# Reshaping a nanobody interface against acetyl-CoA synthetase

The target is acetyl-CoA synthetase from Desulfococcus sp. 4484_242, possibly a single domain of it: MKLNLSNADQVRAAFEVIMKNAGKVAPRENIVGTLLSPMVPPGQECIIGMIRDTQFGPVIMFGLGGIFVEVLKDVSFRVAPLADEDIDEMIREIKGYKILTGVRGEKAKDIESIKGVLAKLSEIVIDNPEINELDLNPVIVHEKGLSIVDSRVLIG

The starting binder is a nanobody: EVQLQASGGGLVQAGGSLRLSCAASGSNFGIVSTAWYRQSPGKERELVAKSIGRRTDYADSVKGRFTISNDAAKNTVDLQMNSLKPEDTAVYYCNAFVLVFHPGGYTYEDVWGQGTQVTVSS

The site combines hydrophobic strand residues of the target (I47, I51, M61, F77, V79), a loop bearing D53, Q55 and F56, and a stretch from helical V69 to loop residue V75. All three of the nanobody's binding loops, CDR1 to CDR3, reach it. Numbering is sequential along each chain and follows no antibody scheme.

All structures and binding effects here are computed, not measured. Each step makes one or more swaps in the incumbent, the best binder so far.

## CDR3 and the target's strands

We begin with Y106F. The binder's tyrosine rests against target I47, M61 and D135 and hydrogen-bonds to D135. Engineered into the starting design, the swap is predicted to loosen binding greatly. No reliable pose emerges, but since only the hydroxyl is removed, its hydrogen bond probably matters here.

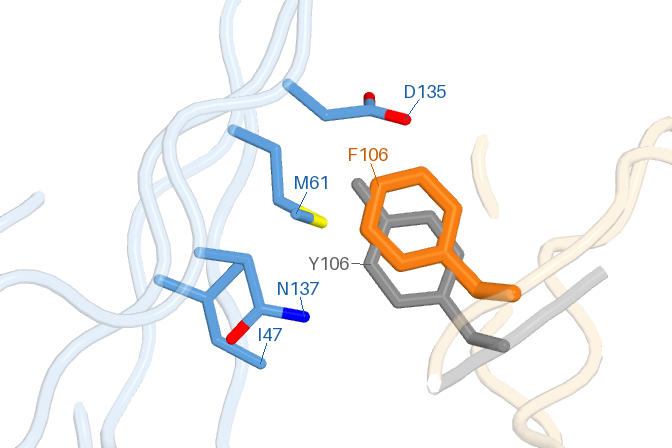
Y106F, with the old side chain gray, the new one orange, and target I47, M61, D135 and N137 blue. Dashes in these pictures mark polar contacts in a single prediction; the description keeps to bonds found in a majority of the models.

Y108F takes the hydroxyl from a tyrosine lying against target I51 and E133. The predicted call is much weaker binding. The complex cannot be modelled confidently, and the old contacts include no hydrogen bond to explain the loss.

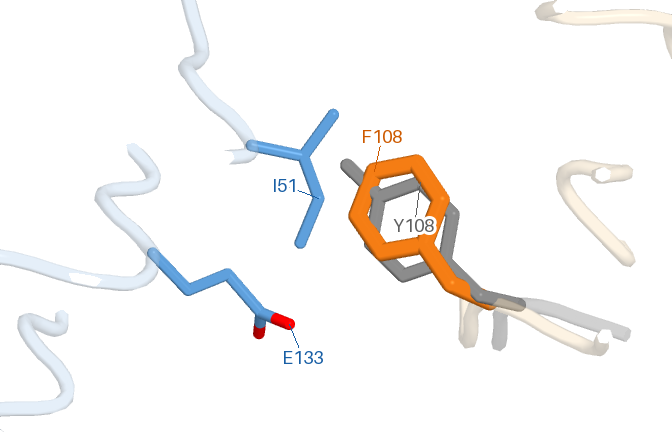
Y108F beside target I51 and E133.

F101D replaces a ring that touches target V69 and K73. Incorporating it is expected to reduce affinity sharply. The pose is uncertain, though a small, charged aspartate is plausibly a poor substitute for a broad nonpolar surface.

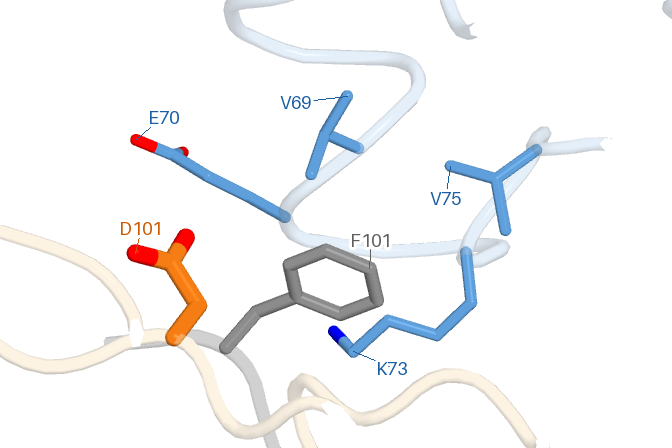
F101D beside target V69, E70, K73 and V75.

L99P changes a leucine that contacts target M61 and F77. In the incumbent, this swap tightens modelled binding greatly and is carried forward. Proline keeps only the F77 contact, but binder Y108 now also reaches F77, while binder F29 meets target K73 and binder G30 forms a backbone hydrogen bond with it. Binder R54 stops packing against target R78. Proline's restricted backbone may favor a CDR3 shape that seats the whole nanobody better.

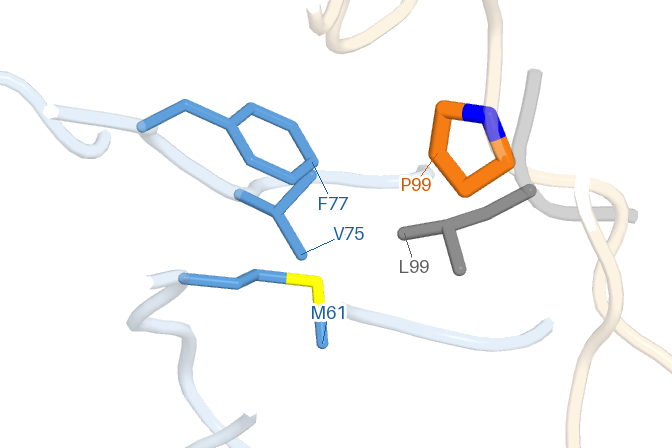
L99P beside target M61, V75 and F77.

## Contacts across the three loops

The next step combines G30V, G53N, D57I and Y108F. Binder G30 has its backbone bond to target K73, binder G53 grazes target F77, binder D57 meets target F56, and binder Y108 lies against target I51 and F77. The prediction is stronger binding, and all four swaps join the incumbent.

V30 trades the backbone bond for packing with target V75, N53 reaches target R78, I57 covers target Q55 and F56, and F108 keeps its partners. Binder F29 and I52 lose target K73 and V59, respectively. Added nonpolar packing may drive the gain, though no single swap can be credited. Y108F, costly alone earlier, is tolerated in this setting.

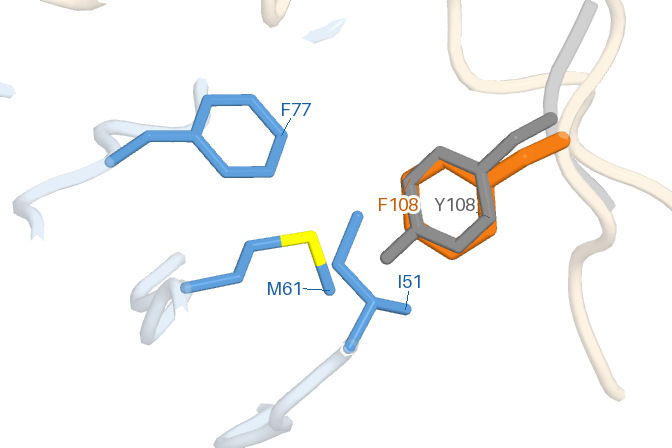
Y108F beside target I51, M61 and F77.

Y106F returns on the new incumbent, where the tyrosine still touches target I47 and M61 and bonds to D135. Incorporating it is expected to cut affinity steeply. Phenylalanine keeps those neighbors and adds target G49, which points to the missing hydrogen bond as the cost.

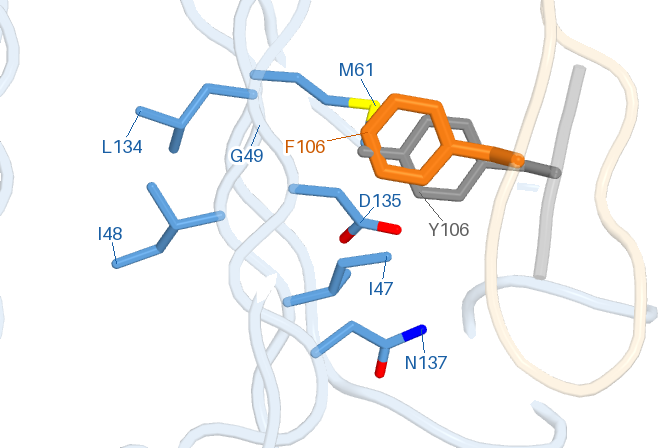
Y106F among target I47, G49, M61 and D135.

F29A, S51N, R55E and Y106N come together. In the binder, F29 has no stable partner, S51 skims target F56, R55 leans on target F56 and V79, and Y106 bonds to target D135. Built into the incumbent, the set is predicted to loosen binding greatly. E55 retains its packing and binder V30 shifts from target V75 to K73, while N106 hardly reaches the tyrosine's partners. Losing the ring is a plausible cause, though it is not isolated.

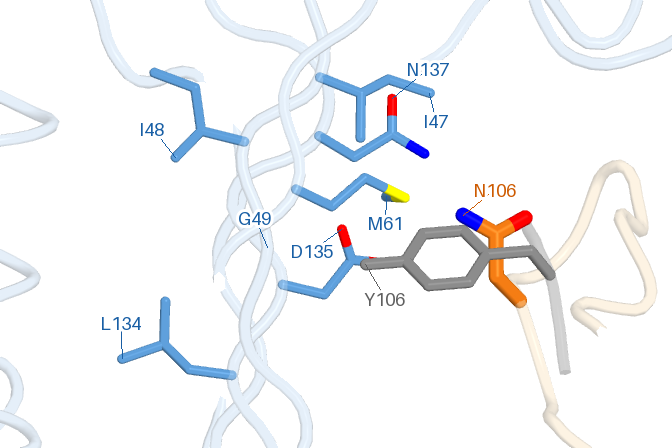
Y106N among target I47, G49, M61 and D135.

Next are I52L, R55L, P99V and Y106F. Binder I52 and R55 share target F56 and V79, with I52 also touching target D53. P99 sits on target F77, and Y106 bonds to target D135. The predicted call is little change, so the incumbent stays.

L52 exchanges target D53 for V59, V99 moves to target M61, and F106 adds target G49 and N137 but lacks the hydrogen bond. Binder N53 and F108 lose their packing with target R78 and F77, respectively. New hydrogen bonds link binder S33 to target D53 and binder N53 to the backbone of target F77. This rearrangement may offset the cost of Y106F.

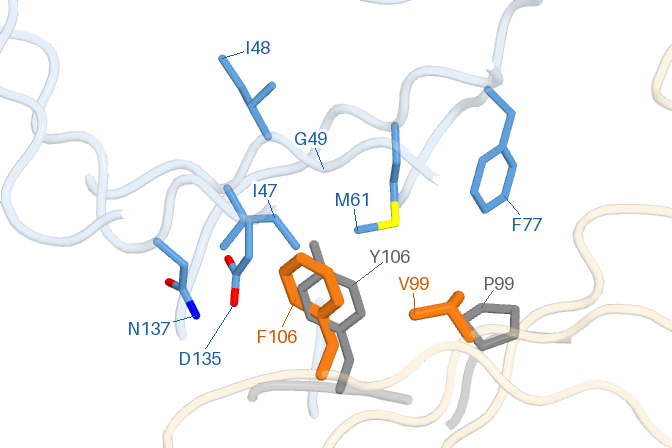
Y106F and P99V with target I47, M61, F77, D135 and N137.

N28Y, R55Q, F101V and Y106F follow. Binder N28 brushes target V71 and K73, R55 contacts target F56 and V79, F101 spans target V69, K73 and V75, and Y106 bonds to target D135. Incorporating these is expected to lower affinity greatly. With no dependable pose, we can only suspect the simultaneous change to two CDR3 aromatics.

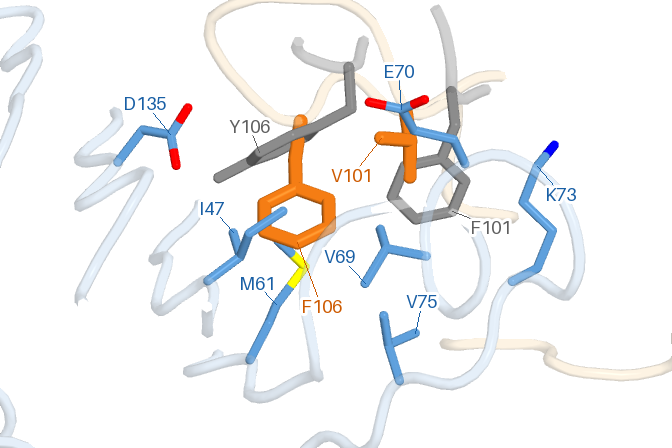
Y106F and F101V with target I47, M61, V69, K73, V75 and D135.

D110Y alters a CDR3 residue with no lasting target contact. Engineered into the incumbent, it loosens predicted binding. The tyrosine finds no steady partner either, so the contacts do not explain the result.

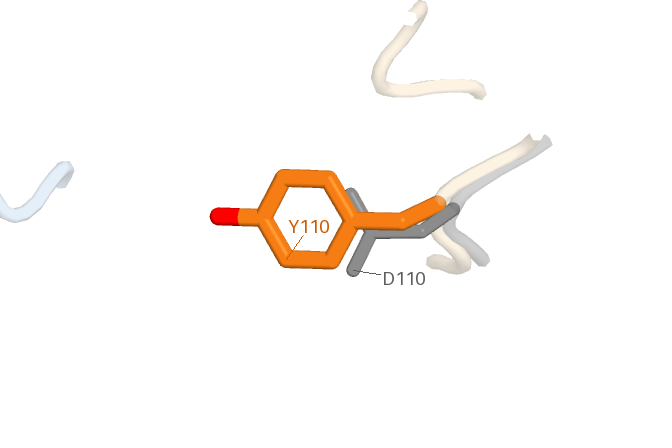
D110Y, with no target residue near enough to draw.

V30T, V32I, I57V and P99A change binder residues that touch, in order, target V75, F77, the Q55 and F56 pair, and F77 again. The computed verdict is much weaker binding. The first three keep their partners, but A99 leaves F77 and only grazes target M61. Despite new contacts elsewhere, binder F108 also loses target F77, and binder N53 loses target R78. Releasing proline's constraint may contribute.

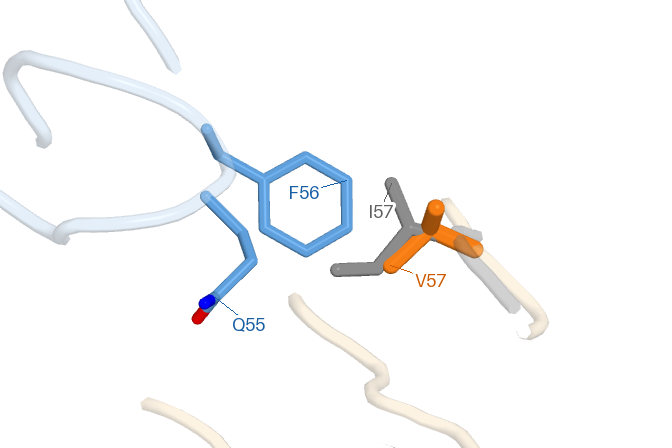
I57V beside target Q55 and F56.

## The target's loops and helical edge

This step joins I52R, N53S, I57L and P103I. Binder I52 nestles against target D53, F56 and V79, N53 meets target R78, I57 covers target Q55 and F56, and P103 skims target E70. Together they are expected to reduce affinity severely. No trustworthy pose results, although arginine's charge may be ill suited to the largely nonpolar patch.

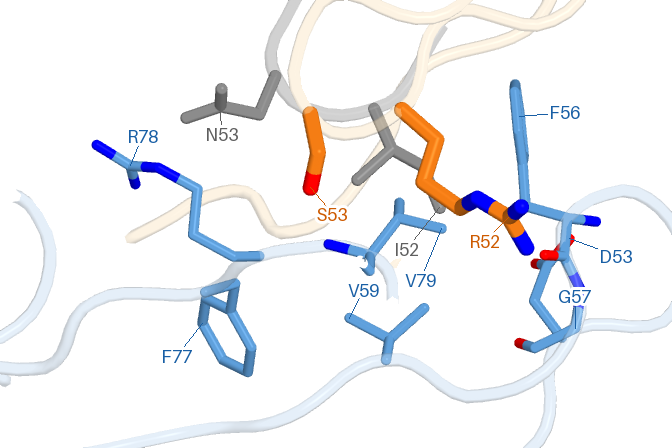
I52R and N53S laid onto the earlier design's pose, near target D53, F56, R78 and V79.

F101L replaces the ring spanning target V69, K73 and V75. In the incumbent, it loosens modelled binding greatly. Leucine keeps V69 and K73 and gains target E70 but loses V75, while binder V30 picks up K73. Taken with the aspartate result, this suggests that the position needs the ring's size and shape as well as its hydrophobicity.

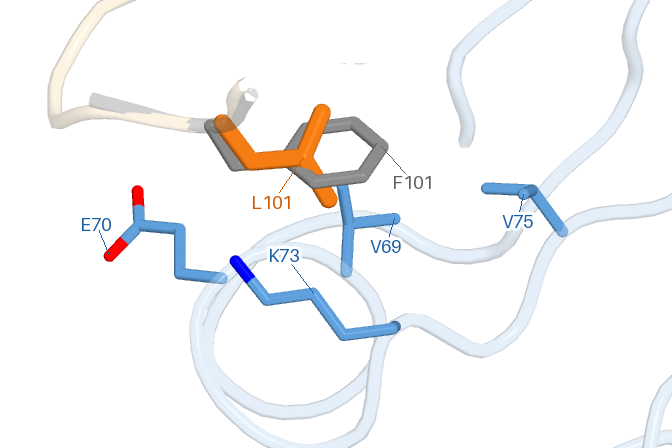
F101L beside target V69, E70, K73 and V75.

V30I enlarges the CDR1 valine resting on target V75. The predicted call is reduced binding. Isoleucine touches the same residue, so the contacts offer no clear reason.

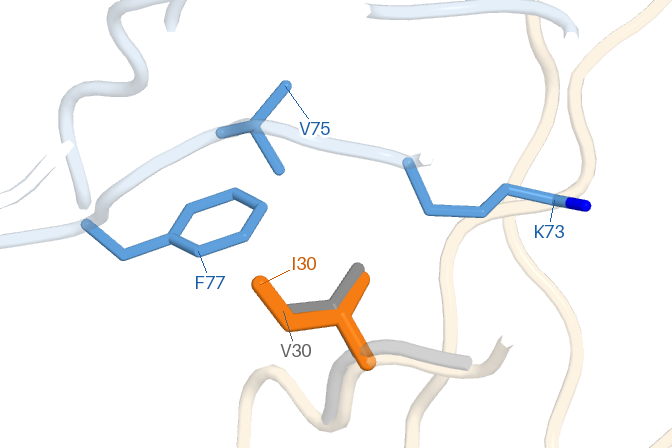
V30I beside target K73, V75 and F77.

F29D, I52R, G104H and Y106R arrive together. Binder F29 has no regular partner, I52 contacts target D53, F56 and V79, G104 brushes target E70 and R152, and Y106 lies on target I47, M61 and D135. Incorporating the set is expected to reduce affinity greatly. The pose is unresolved, but both arginines replace residues with hydrophobic partners, and nearby target aspartates apparently do not compensate.

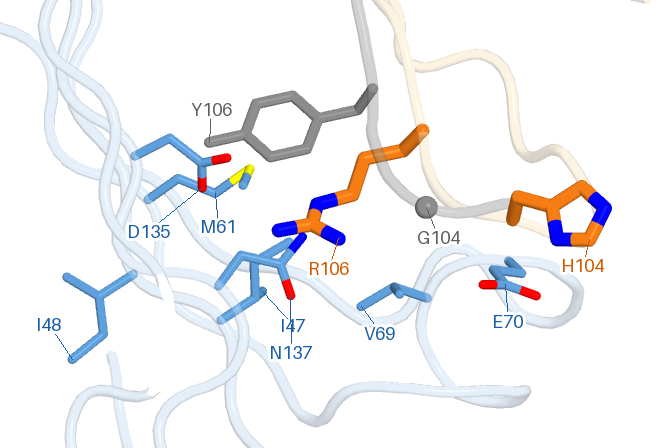
Y106R and G104H laid onto the earlier design's pose, near target I47, M61, E70 and D135.

I52L, now alone, reshapes the side chain touching target D53, F56 and V79. Engineered into the incumbent, it is predicted to preserve binding and is not adopted. Leucine trades target D53 for V59, and binder E1 gains a salt bridge to target K73. Either branched hydrophobe seems to suit this patch.

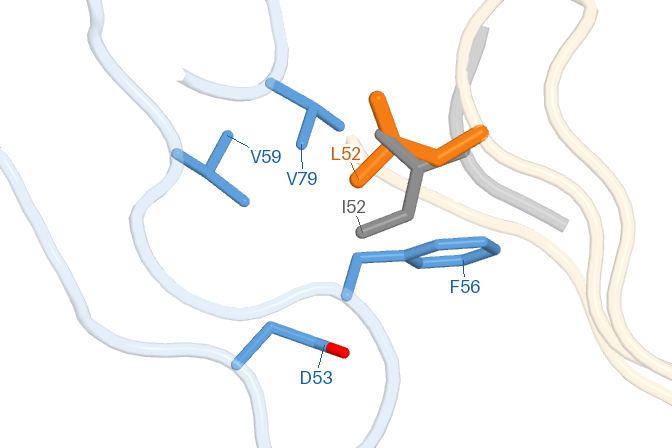
I52L beside target D53, F56, V59 and V79.

G104D adds an acid where the binder only grazes target E70 and R152. The prediction is essentially unchanged binding, and the incumbent stays. Aspartate barely reaches R152 and forms no salt bridge, probably because it lies at the margin of the site.

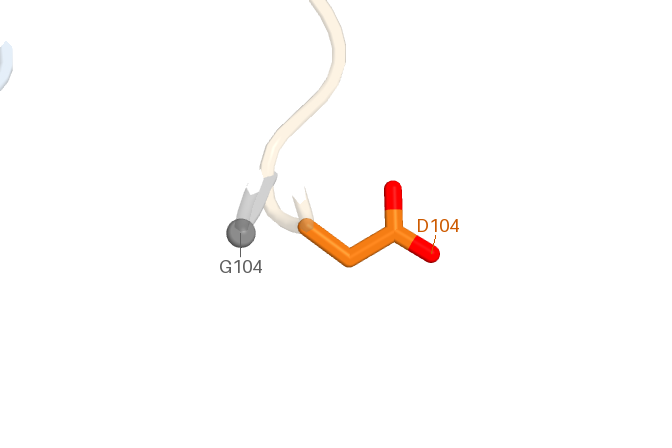
G104D, with no target residue near enough to draw.

K50R, S51G, I52L and Y106M span CDR2 and CDR3. Binder K50 forms a salt bridge with target D53 and a hydrogen bond with target Q55. K50, I52 and, faintly, S51 touch target F56, while Y106 bonds to target D135. Incorporating the set is expected to weaken affinity greatly. R50 keeps both polar links, but binder L47 loses target Q55, and M106 contacts only target M61. Since I52L alone is neutral, the lost tyrosine is a likely, though unisolated, cause.

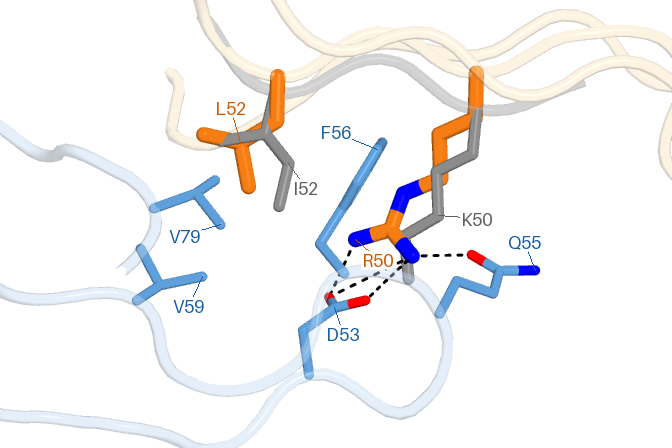
K50R and I52L with target D53, Q55, F56, V59 and V79.

## The whole interface

The best design carries G30V, G53N, D57I, L99P and Y108F, and its confidently modelled interface is predicted to bind far better than the start: EVQLQASGGGLVQAGGSLRLSCAASGSNFVIVSTAWYRQSPGKERELVAKSINRRTIYADSVKGRFTISNDAAKNTVDLQMNSLKPEDTAVYYCNAFVPVFHPGGYTFEDVWGQGTQVTVSS

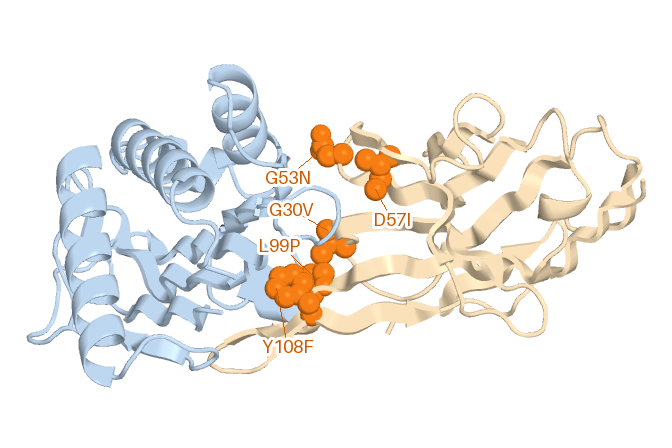
The final complex, with the target pale blue, the binder pale orange, and side chains that differ from the start as orange spheres.

The predictions favor three features of CDR3 most clearly. Tyrosine at 106 covers target I47 and M61 while hydrogen-bonding to D135, phenylalanine at 101 spans target V69, K73 and V75, and proline at 99 sits against target F77. Binder F97 and F108 add aromatic contact with target I51.

In CDR2, the favored design pairs a positive side chain at 50 with target D53 and sets isoleucine or leucine at 52 against target F56 and V79. Binder V30, N53, I57 and F108 are supported as a group.

The predictions argue against shrinking or charging binder F101, enlarging V30 to isoleucine, or placing tyrosine at 110. Arginine at 52 appears only in sets that fare badly. Replacing Y106 is best avoided, since just one combination does so without a large predicted loss.